The surface that the binder came to cover lay on a putative acetyltransferase. It took in a helical stretch near the start of the chain, part of another helix, and neighbouring loops and strands, with charged and nonpolar side chains mixed together. Every structure and change in binding described here came from computer modelling of the interface, and none was measured.

The target sequence: MFHLRQANSADLLRNYEIWRTAVEATHHFLDAANRETIGKMVAEEYLPNAEFTVAVDDHDLPHAFLGTTEHHMDALFVHADSRGMGLGRLLLDSFRAGKDAVTVDVNEQNPDATGFYERLGFKVTSRSELDDQGRPYPILHLRWDRPKG

The starting binder, a 94-residue minibinder: NKEAEDLENELQEVLEENKDSDMLALIAVELYLVALRYAKEFFSKEQYEEFLRATHDYEKENPDELYKDKENIIKFTEFLLKIFKELKEKKKKR

This starting design had no reliably predicted position on the target. Each trial made a few replacements in the best binder so far, which we will call the baseline.

We began with M23L in a loop, R53K in helix 3 and I74L in helix 4, none of which had a known partner to lose. The result was a poorer predicted binder. These chemically conservative replacements left the binder unplaced, so no contacts could explain the drop.

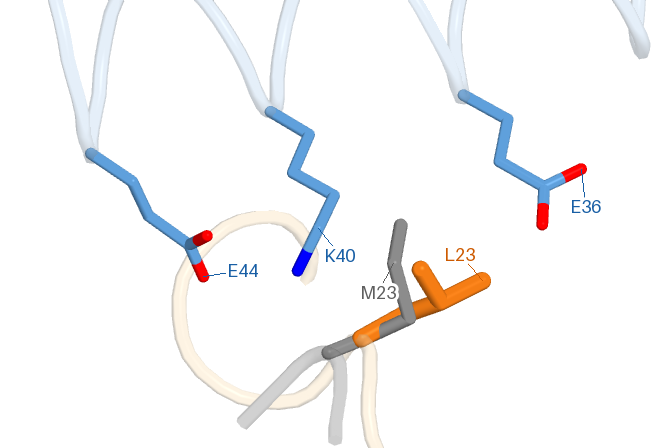
M23L near target E36, K40 and E44, with the old side chain gray, the new one orange and target residues blue. These views use one predicted model apiece and draw its polar contacts as dashes; the text counts only contacts that most of the models share.

The second trial put charges at two nonpolar sites in helix 2, V29E and L33E, again with no established contacts. This was expected to hurt. The binding position stayed uncertain, though the loss of nonpolar surface was a plausible cause.

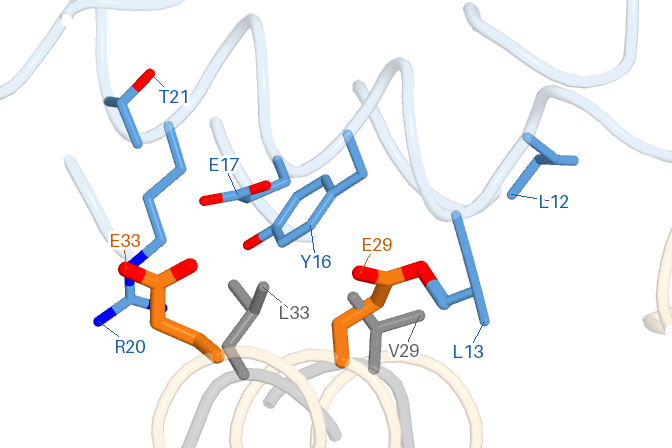
V29E and L33E near target L13, Y16 and E17.

Next came L26E in helix 2, T55I in helix 3 and F76S in helix 4, all in the still unplaced binder. The combination was predicted to be damaging. No dependable arrangement emerged to explain why, and the starting design remained the baseline.

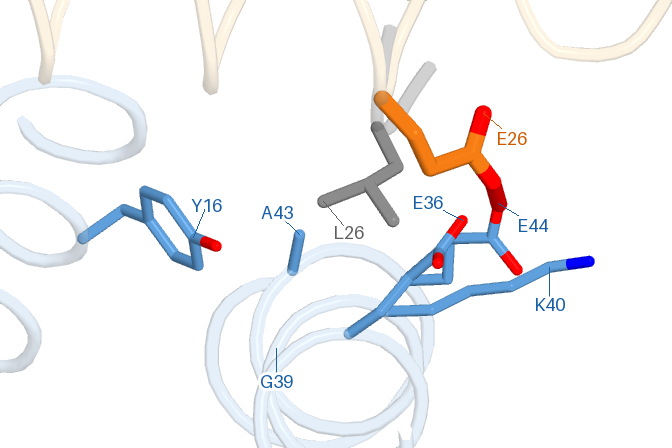
L26E near target K40, A43 and E44.

The fourth trial made L52E and R53I, at adjacent helix 3 positions with no known partners. This was a far better predicted binder, and it became the baseline. The complex now had a well-defined arrangement. Binder E52 formed a salt bridge with target R14, despite sitting near the like charge of E17, and binder I53 rested against target H59. Removing a positive charge near R14 and adding a nonpolar contact may have helped, but the two replacements could not be separated.

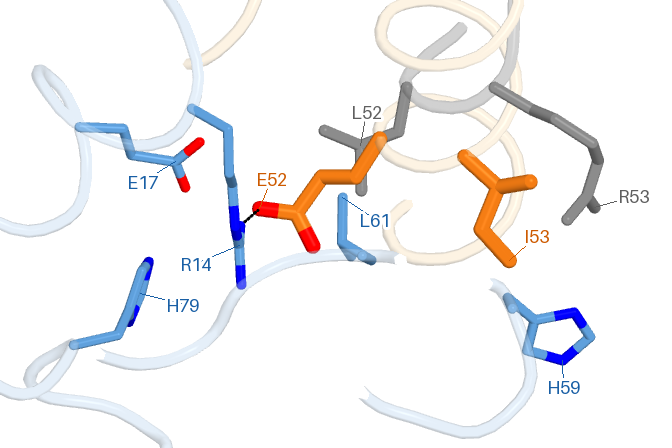
L52E and R53I near target R14, E17 and H59.

Then came Y32K, K40F and L66V. In helix 2, binder Y32 had lain against target L13 and E17, hydrogen bonding to the latter, and binder K40 had paired with target D81. In a loop, binder L66 had grazed target L13. The modelled interface deteriorated sharply. K32 kept only the L13 contact, F40 had no lasting partner, and V66 remained marginal. Losing the aromatic ring or the salt bridge could have been responsible.

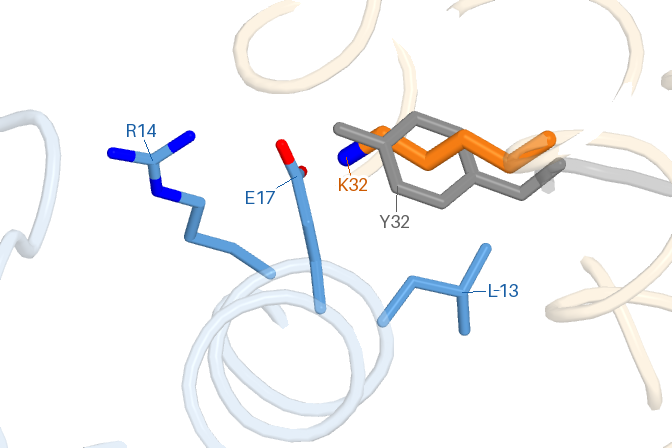
Y32K near target L13, R14 and E17.

The sixth trial made E52G, E59K and K60N in helix 3. E52 had paired with target R14, E59 had touched target A10 and L13, and K60 had touched target A10 and paired with D60. The variant was expected to be a much weaker binder. K59 kept its position's contacts, but G52 and N60 only brushed the target, and both salt bridges disappeared. Glycine may also have loosened the helix.

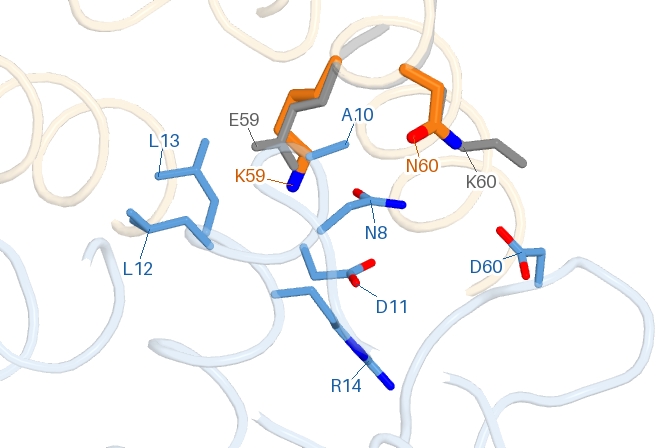
E59K and K60N near target A10, L13 and D60.

We turned to A28G, E49Y and E59S. Binder A28 had skimmed target L13, E49 had lacked a stable partner, and E59 had touched target A10 and L13. The modelled interface improved, and all three were carried into the new baseline. Y49 hydrogen bonded to target D57 and lay against H59 and L61, while S59 kept only A10 and G28 stayed peripheral. The tyrosine's reach, or the removal of acids near an acidic target loop, may have contributed.

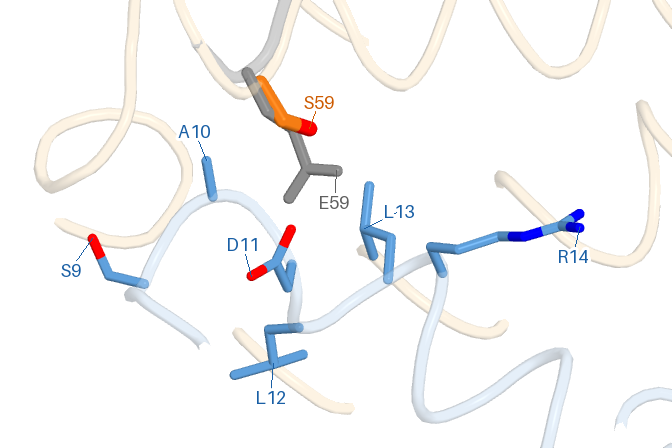
E59S near target A10, D11 and L13.

The eighth trial combined Y32F, Y49Q and H56Q. Binder Y32 and Y49 had hydrogen bonded to target E17 and D57, respectively, while H56, in helix 3, had bonded to target D11 and nestled against L61 and P62. The outcome was a poorer predicted binder. F32 kept its packing without the hydrogen bond, Q49 scarcely reached target H59, and Q56 held D11 and L61 but lost P62. Reduced ring packing was a possible cause.

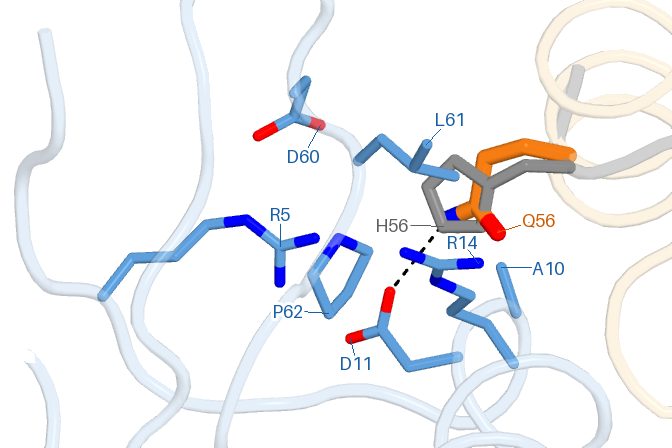
H56Q near target D11, L61 and P62.

K60R and L66F followed. Binder K60 had contacted target A10 and D60, and L66 had by now settled against target L13. The pair was predicted to be tolerated, without a gain, so the baseline stayed. R60 kept the salt bridge and F66 kept the packing, probably because each preserved the original chemistry.

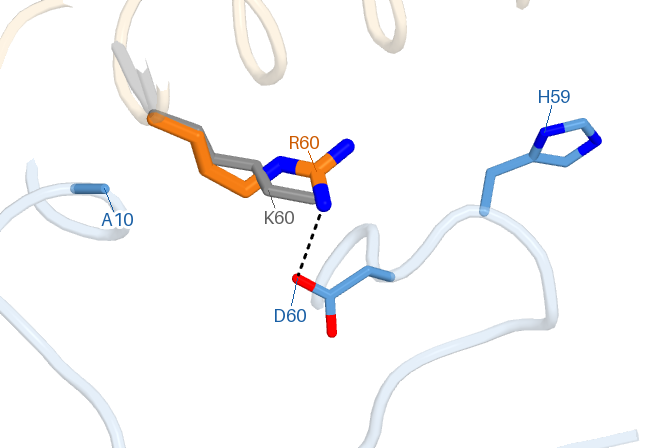
K60R near target A10 and D60.

The tenth trial made L24I and H56T. Binder L24 had only brushed target E44, whereas H56 had engaged target D11, L61 and P62. This was expected to be a weaker binder. I24 stayed marginal, but T56 lost the D11 bond and hardly reached target D60 and L61. Binder Y32 also lost its hydrogen bond. Along with H56Q, this suggested that histidine fitted especially well, although neither trial changed it alone.

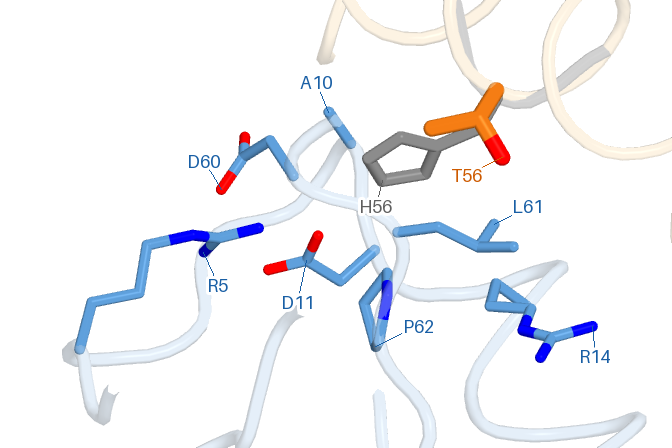
H56T near target D11, L61 and P62.

Next were L33I, K60Q and Y67E. Binder L33 had touched target Y16, K60 had paired with target D60, and the loop residue Y67 had covered target L12 and L13. Predicted binding was essentially unchanged. I33 added contacts with target E17 and R20, Q60 gave up the salt bridge, and E67 largely withdrew. Either the lost contacts mattered little or the new packing offset them.

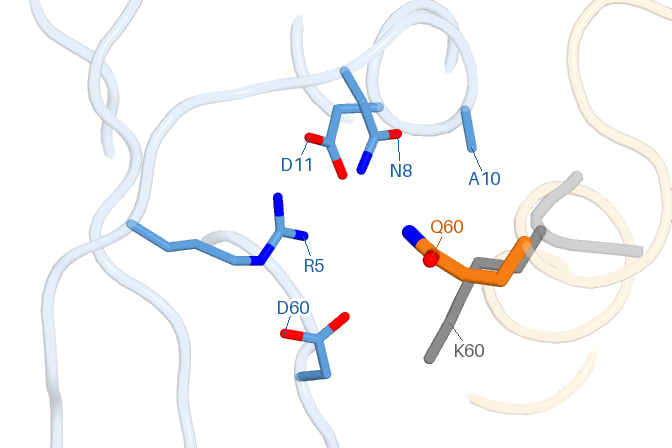
K60Q near target A10 and D60.

The twelfth trial made K40I and P63R. Binder K40 had paired with target D81, and the loop residue P63 had grazed target S9. The modelled interface held about level. I40 found no regular partner, while R63 touched target A10 and made a backbone hydrogen bond to S9. The D81 bridge thus looked dispensable, making Y32K the stronger suspect in the fifth trial.

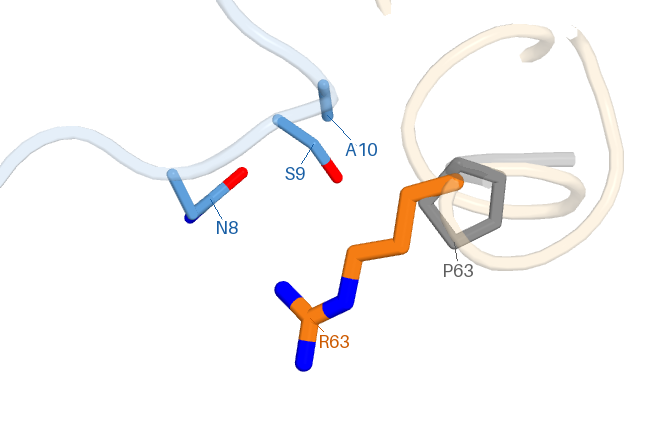
P63R near target S9 and A10.

V29L and Y67H came next. Binder V29 had sat against target L13 and Y16, and Y67 against target L12 and L13. These replacements were predicted to be tolerated. L29 retained both partners, whereas H67 had no consistent contact. Position 29 apparently had room for a larger nonpolar side chain, and Y67 again seemed optional.

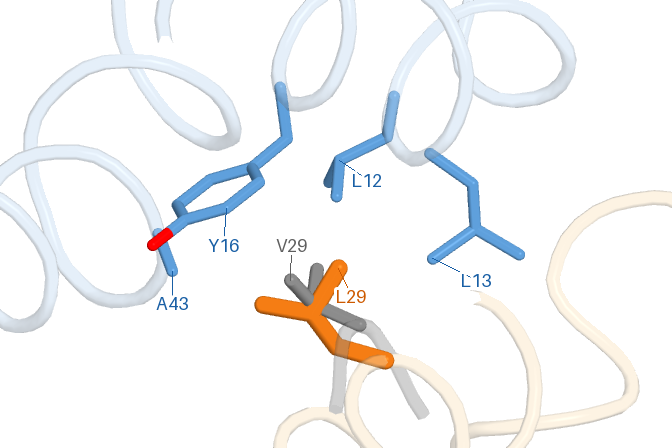
V29L near target L13 and Y16.

The fourteenth trial made G28F and E52L. Binder G28 had lain at the fringe of target L13, and E52 had paired with target R14. The variant was neither a better nor a poorer predicted binder. F28 remained peripheral, and L52 traded the salt bridge for packing against target L61. Since leucine was the original residue, this pointed toward R53I as the likelier source of the fourth trial's gain.

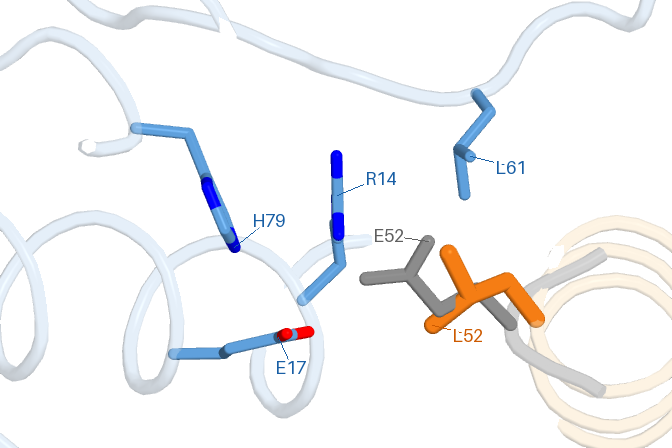
E52L near target R14, E17 and L61.

Then came L26E, Y49K and E52P. Binder L26 had touched target K40 and E44, with a backbone hydrogen bond to E44. Y49 had engaged target D57, H59 and L61, and E52 had paired with target R14. Predicted binding hardly moved. E26 kept the old contacts despite nearby target acids E36 and E44, K49 disengaged, and P52 rested on target L61. The contacts did not explain this tolerance, which cast doubt on both Y49's importance and helix loosening as the explanation for the sixth trial.

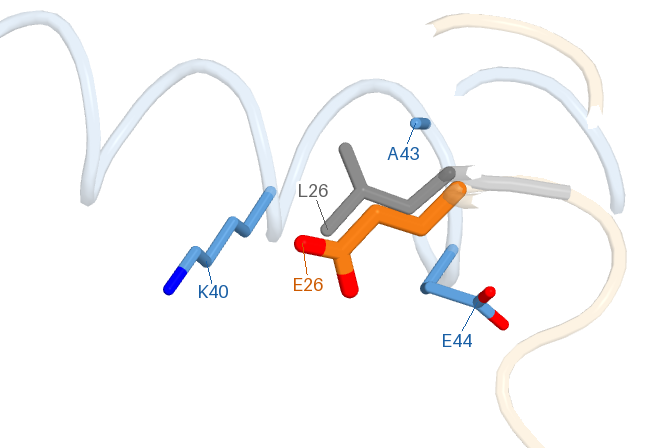
L26E near target K40, A43 and E44.

The best design overall was therefore the seventh trial's, carrying A28G, E49Y, L52E, R53I and E59S. It was a far better predicted binder than the start, with a confidently modelled interface.

Its sequence: NKEAEDLENELQEVLEENKDSDMLALIGVELYLVALRYAKEFFSKEQYYEFEIATHDYSKENPDELYKDKENIIKFTEFLLKIFKELKEKKKKR

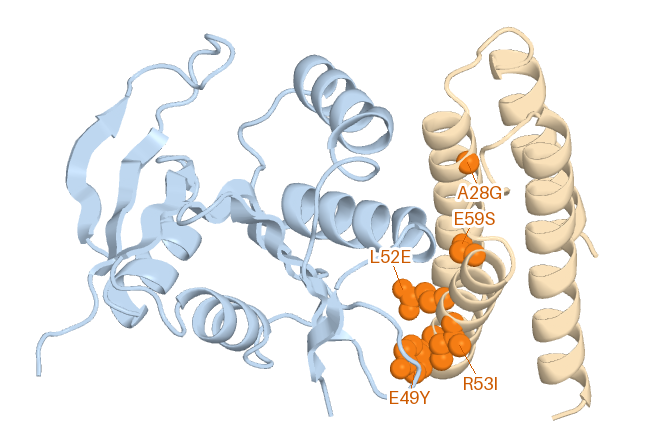
The whole final complex, with the target pale blue, the binder pale orange and side chains that differ from the start as orange spheres.

So what did this target want? The predictions favored nonpolar cover over target L13 and Y16, supplied by binder V29, L33, L66 and F76, with tyrosine at binder position 32 spanning target L13 and E17. On helix 3, they favored isoleucine at 53 against target H59, and histidine at 56 to bond with target D11 while packing against L61 and P62.

Individual salt bridges from binder positions 40, 52 and 60 appeared replaceable, and positions 28, 49 and 67 accepted varied side chains. The predictions argued against acids at 29 and 33, lysine at 32, glutamine or threonine at 56, and the combination of E52G, E59K and K60N. Because every trial changed several residues, these preferences for single positions remained inferences.